Scientist: The target is a HIRAN domain-containing protein from Schaalia turicensis, possibly just one domain of it: MGLFGNLFRKQRTREVIAATPGEDFIATGRKYYQRAFKRVAKTEGWQLPEKVGAKHGYPLTVSLIPEPDNENDPRAVMVCYGSALLGYVPREETTRFHRQFKSASTYELGADARLWRDTKGQWALRVYA

The starting design is a 90-residue minibinder: MFDYLLDRLDKVIKKFNKELDKYEKKANKEKKELIKQFRKFMQDTRKVFLKIIKEAKKTGIYSDADHREMLYDIIDVHRKFKDLKKILNQ

Computed backbone of the complex, before any changes:
Amino acid sequence: MGLFGNLFRKQRTREVIAATPGEDFIATGRKYYQRAFKRVAKTEGWQLPEKVGAKHGYPLTVSLIPEPDNENDPRAVMVCYGSALLGYVPREETTRFHRQFKSASTYELGADARLWRDTKGQWALRVYA
Amino acid sequence: MFDYLLDRLDKVIKKFNKELDKYEKKANKEKKELIKQFRKFMQDTRKVFLKIIKEAKKTGIYSDADHREMLYDIIDVHRKFKDLKKILNQ
């Protein structure tokens, strides 16, 4: 189809560009993503660390991807590892990532992160972007 | 399973078709043709999702690349709808 048909799907460039550094954040909603964290850990061979803190956690590279179909917040940005949704960018941080999605013409930003044990003995994800 | 991405796309298609119905009532012939093309684009996108899901069920392999392309397709539908609305509002 001309303007909207997609023979051009193969021509759509998939670029993962490193997120511009800023203040690191904890991915929100971790209470609801424990099953996903556990699945990632199992695949990677990681056990919940004995010690609390990101220092004792496991490094991983995550993707920041917009979720424009989010009915509660069309500006939401997902934090993903492969196909796993691990949480969201806090609302106060999303604007700077939307600027980068636009300026770099990309749907995905890459960032270093750590998966670690929080003070309640649950998995948590800190993103360094 | 990838059911949630197809569900997300179906909700988007339903929402956008409702908005397009409103534009279509006031649209001239050229705008009606653009609306028709966009509805087809959304259905073609849905066919790609169904093909990916069907192959993943048969092979037991659902790649991160396929997952990402489906996410990108949802984003792309939103961007193209925004562009279409600019034209329809002229």

Where do they meet?

Colleague: Mostly along binder helix 3, which lies against a target surface that includes I65, P66, P68, M78, Y107 and E108. The helix's acidic residues pair with target R12, while binder R8, on helix 1, reaches E67 and D69 in a target loop. All structures and binding effects here are computed predictions, not measurements.

Scientist: What does T45->I do on binder helix 2?

Colleague: It is expected to enhance affinity. Threonine has no steady partner on the target, whereas isoleucine rests against target K10, plausibly using the hydrocarbon part of that lysine. Binder F41 also gains contact with target R9. This variant becomes the working design.

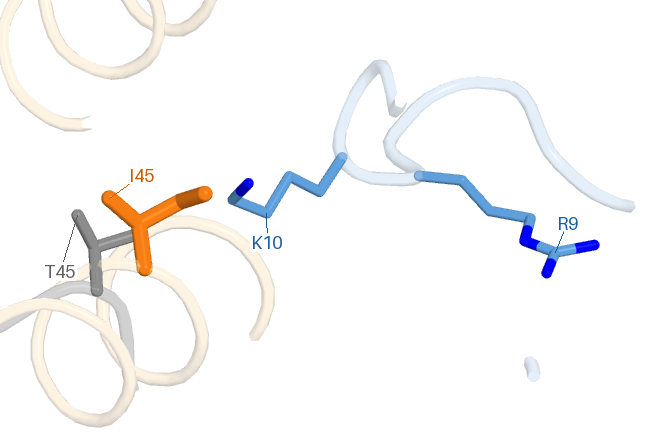
T45->I near target R9 and K10, with the old side chain gray, the new one orange and target residues blue. Only one of the repeated predictions is pictured each time, with dashes for its possible hydrogen bonds; the text follows the consensus of the predictions, so the two can differ.

Scientist: And H78->R, on helix 3?

Colleague: Predicted binding is much weaker. Histidine sits against target P68 and D69, but with arginine there is no reliable model of the complex. The longer side chain may not fit, though no contacts are available to confirm that.

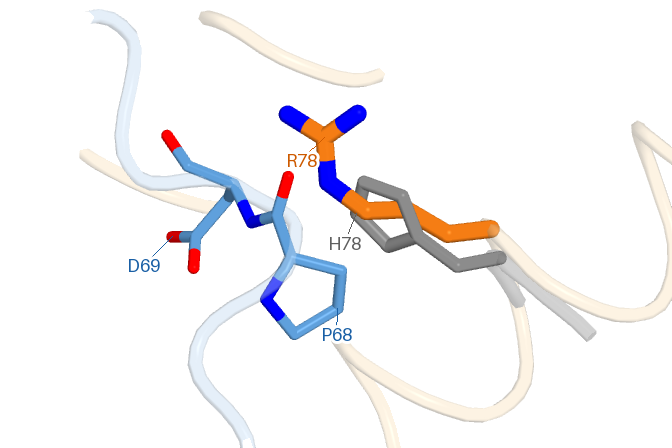
H78->R beside target P68 and D69.

Scientist: What about I74->K, one turn away?

Colleague: It is predicted to be harmless, but no help. Lysine keeps isoleucine's contact with target D69 and adds a salt bridge, whose benefit may be offset by stripping water from the charges. I74 stays.

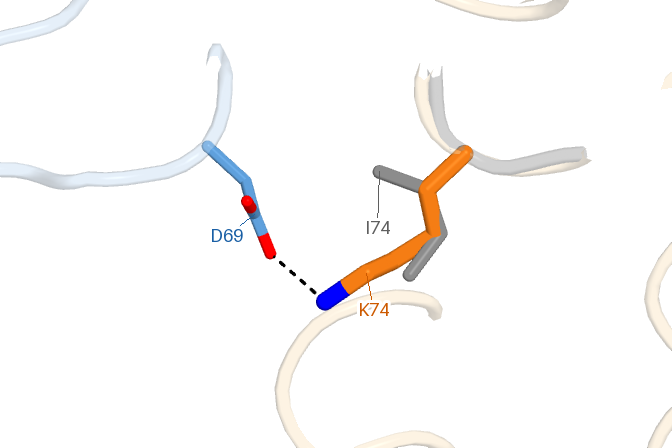
I74->K beside target D69.

Scientist: Back on helix 2, how does F38->L fare?

Colleague: The calculation disfavors it. Phenylalanine touches target F8, while leucine finds no lasting contact. The binder shifts, and its Q37 and F41 also lose target F8, so the large ring may help position this face of the helix.

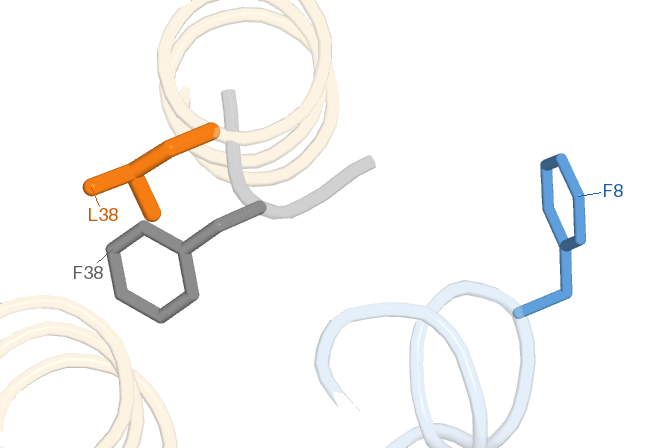
F38->L with target F8.

Scientist: And F38->W?

Colleague: Predicted binding is about the same. Tryptophan also loses target F8 and the binder shifts, so that contact alone cannot explain the leucine result. Aromatic bulk may matter, or new contacts from binder E69 to target R12 and R14 may compensate. The working design keeps F38.

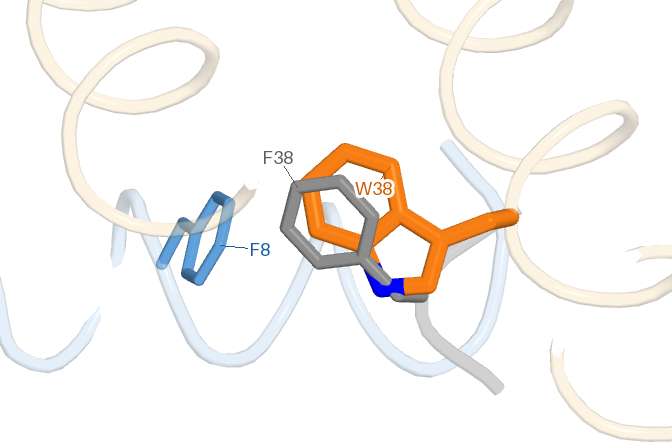
F38->W with target F8.

Scientist: What happens with R8->N on helix 1?

Colleague: That is expected to reduce affinity. Arginine forms salt bridges with target E67 and D69, whereas asparagine offers only a hydrogen bond to D69. This acidic loop seems to prefer a long, positively charged partner.

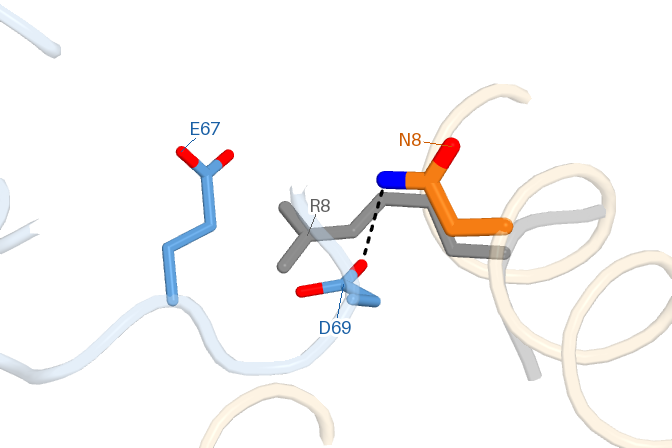
R8->N near target E67 and D69.

Scientist: How about R68->Y on helix 3?

Colleague: Expected affinity hardly changes. Tyrosine gives up the salt bridge to target E108, but still touches target I65 and E108 and hydrogen-bonds to the G82 backbone. Added contact with target R14 and S63 may make up for the missing charge. R68 is retained.

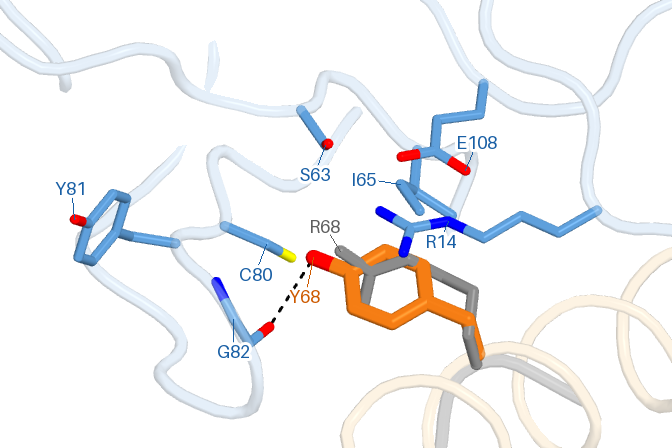
R68->Y among target R14, S63, I65, G82 and E108.

Scientist: And D73->S?

Colleague: The replacement is predicted to be harmless. Aspartate lies against target K10 and forms a salt bridge with it, while serine has no stable contact. That charge pair apparently contributes little overall. With nothing gained, D73 stays.

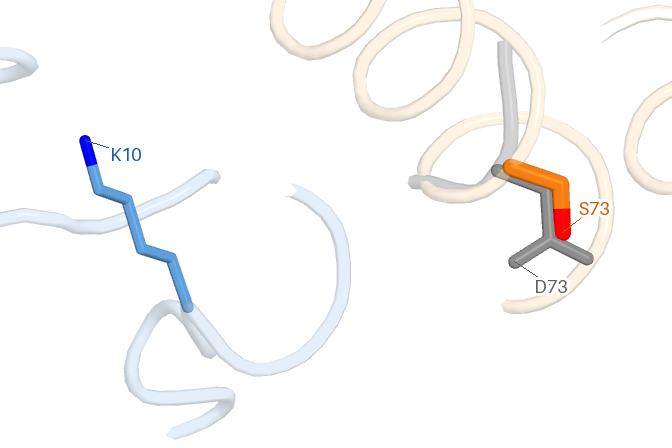
D73->S near target K10.

Scientist: What does Y72->F do next door?

Colleague: It weakens predicted binding. Tyrosine nestles against target R14, Y107 and E108, and hydrogen-bonds to E108. Phenylalanine still touches the latter two and trades R14 for target R12 and I65, but it lacks the hydroxyl. The lost hydrogen bond is a likely cause.

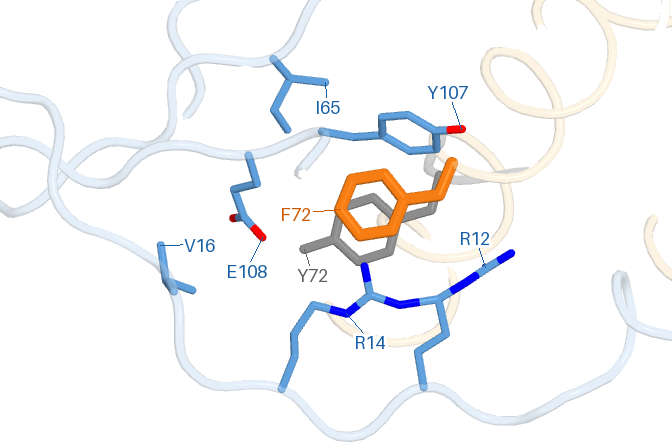
Y72->F among target R12, R14, I65, Y107 and E108.

Scientist: And Y72->L?

Colleague: It is strongly disfavored by the calculation. Leucine reaches target R14 and Y107 but loses E108 entirely, and binder R68 lets go of target I65 and G82. A branched aliphatic group seems a poor substitute for a flat ring with a polar tip.

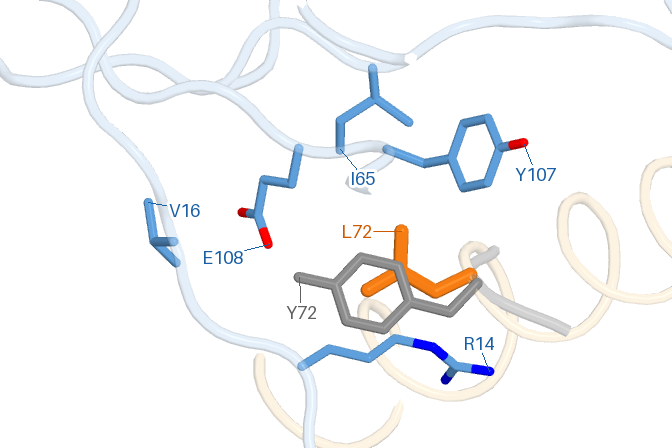
Y72->L among target R14, I65, Y107 and E108.

Scientist: What about F38->D on helix 2?

Colleague: That is predicted to be harmful. Aspartate loses the contact with target F8 and the binder shifts. Salt bridges appear from binder D73 and D76 to target R9 and R12, respectively, but apparently do not compensate. Together with leucine and tryptophan, this suggests a preference for a large aromatic residue.

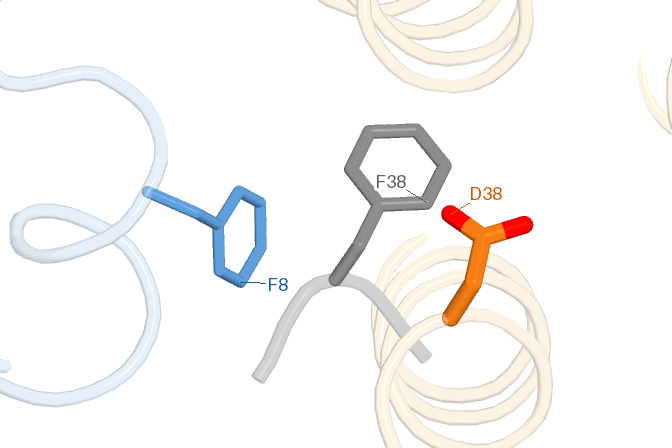
F38->D with target F8.

Scientist: How does D76->N on helix 3 come out?

Colleague: Predicted binding is weaker. Asparagine preserves both the contact and the hydrogen bond with target Y107, but loses the hydrogen bond to the target Q11 backbone, and the binder moves. A carboxylate may be the better acceptor beside this positively charged stretch of the target.

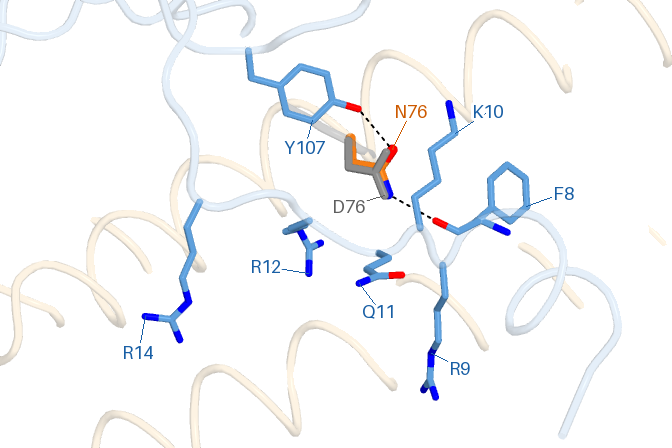
D76->N near target R9, K10, Q11, R12 and Y107.

Scientist: And Y72->A?

Colleague: It is expected to reduce affinity greatly. Alanine touches only target Y107, giving up R14 and E108 along with the hydrogen bond. Across the replacements here, losing the hydroxyl appears costly, and losing the ring as well appears much more so.

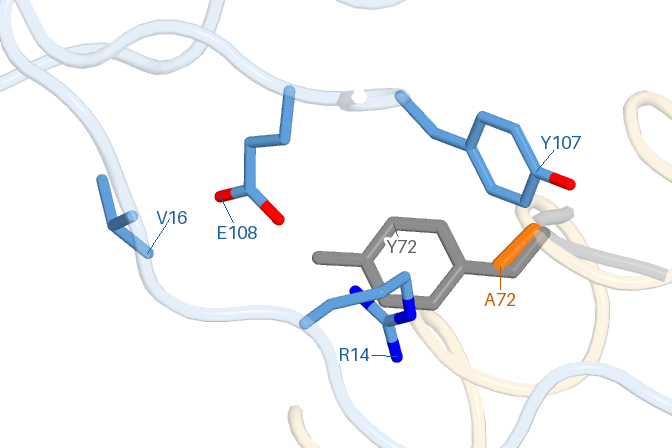
Y72->A among target R14, Y107 and E108.

Scientist: What does F41->M do on helix 2?

Colleague: The calculation favors it. Phenylalanine contacts target F8, R9 and K10, while methionine settles against target F4 and F8 as the binder shifts. Binder F38 moves from target F8 to F4, binder I45 gains F8, and binder Q37 hydrogen-bonds to the target L3 backbone. A flexible nonpolar chain may let these groups fit together better. The working design now carries T45->I + F41->M.

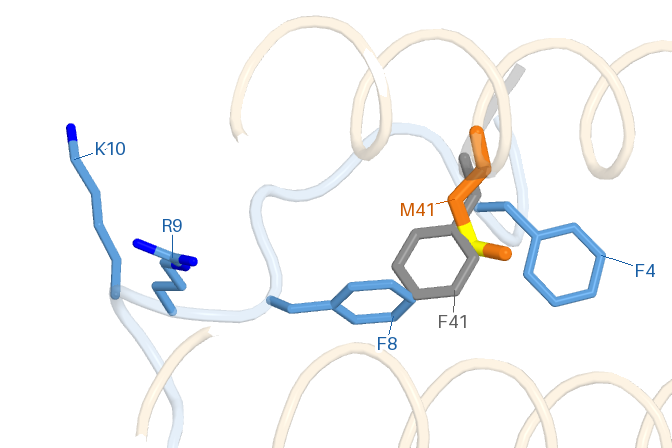
F41->M near target F4, F8, R9 and K10.

Scientist: And V48->H, further along that helix?

Colleague: It is predicted to be harmful. Valine only grazes target R9 and histidine only grazes K10, so direct contacts explain little. The cost may be indirect, since salt bridges disappear between binder E69 and target R14, and between binder D73 and target R9.

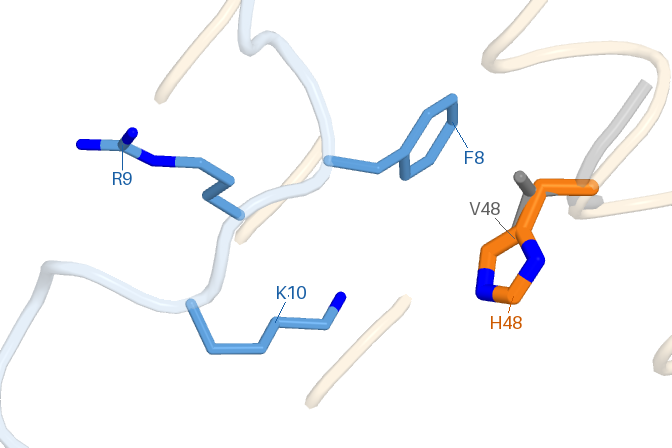
V48->H near target F8, R9 and K10.

Scientist: What does I74->K do in this working design?

Colleague: Here it is expected to reduce affinity. Lysine again touches target D69 and adds a salt bridge, but binder V12 loses target D69, binder I45 loses target F8, and binder E69 loses its bridge to target R12. These losses may outweigh the contacts gained elsewhere. A replacement that is neutral in one background need not be neutral in another.

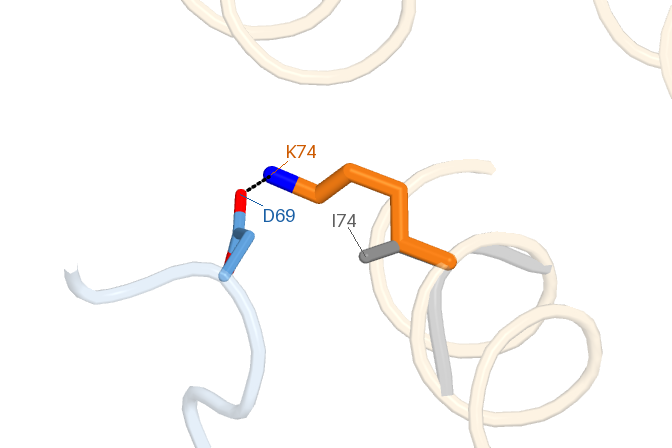
I74->K beside target D69.

Scientist: And E69->D on binder helix 3?

Colleague: Predicted binding is essentially unchanged. The shorter acid no longer lies against target R14, yet keeps the salt bridges to target R12 and R14, the backbone hydrogen bond to R12 and the contact with R9. Charge may matter more than length here. E69 stays.

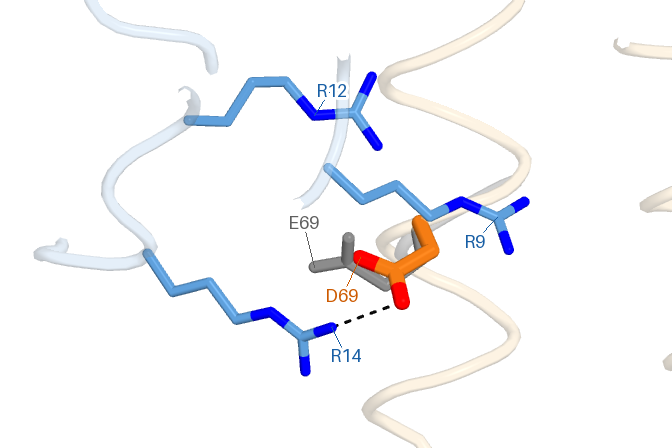
Binder E69->D near target R9, R12 and R14.

Scientist: Which design is best overall?

Colleague: The one with T45->I + F41->M, which has a confidently modelled interface and stronger predicted binding than the start: MFDYLLDRLDKVIKKFNKELDKYEKKANKEKKELIKQFRKMMQDIRKVFLKIIKEAKKTGIYSDADHREMLYDIIDVHRKFKDLKKILNQ

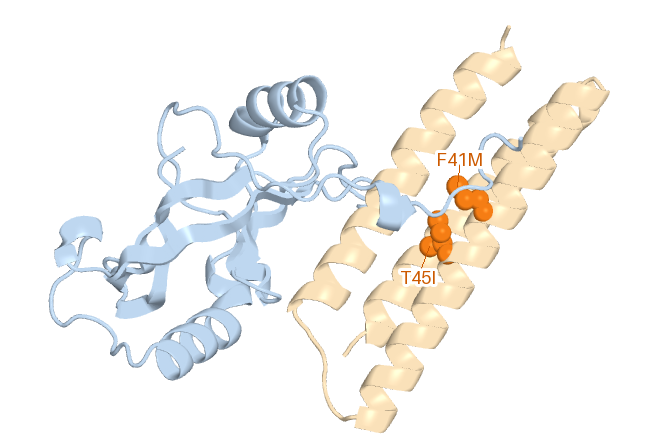
The final complex, with the target pale blue, the binder pale orange and binder M41 and I45 as orange spheres.

Scientist: So what does this target want from a binder?

Colleague: On binder helix 3, the predictions favor tyrosine at 72, with its ring against target Y107 and its hydroxyl at E108. They also favor histidine at 78 against target P68 and D69, and aspartate at 76 beside target Y107 and R12. On helix 1, they favor arginine at 8 facing the acidic target loop. Helix 2 does best with nonpolar side chains toward target F4 and F8: methionine at 41, isoleucine at 45 and a large aromatic at 38.

Binder positions 68, 69 and 73 each tolerate the one replacement tried. The predictions argue most strongly against removing the ring at 72 or putting arginine at 78. They also disfavor phenylalanine at 72, asparagine at 8 or 76, leucine or aspartate at 38, and histidine at 48. At 74 they favor keeping isoleucine, since lysine's extra salt bridge brings no expected gain in either background.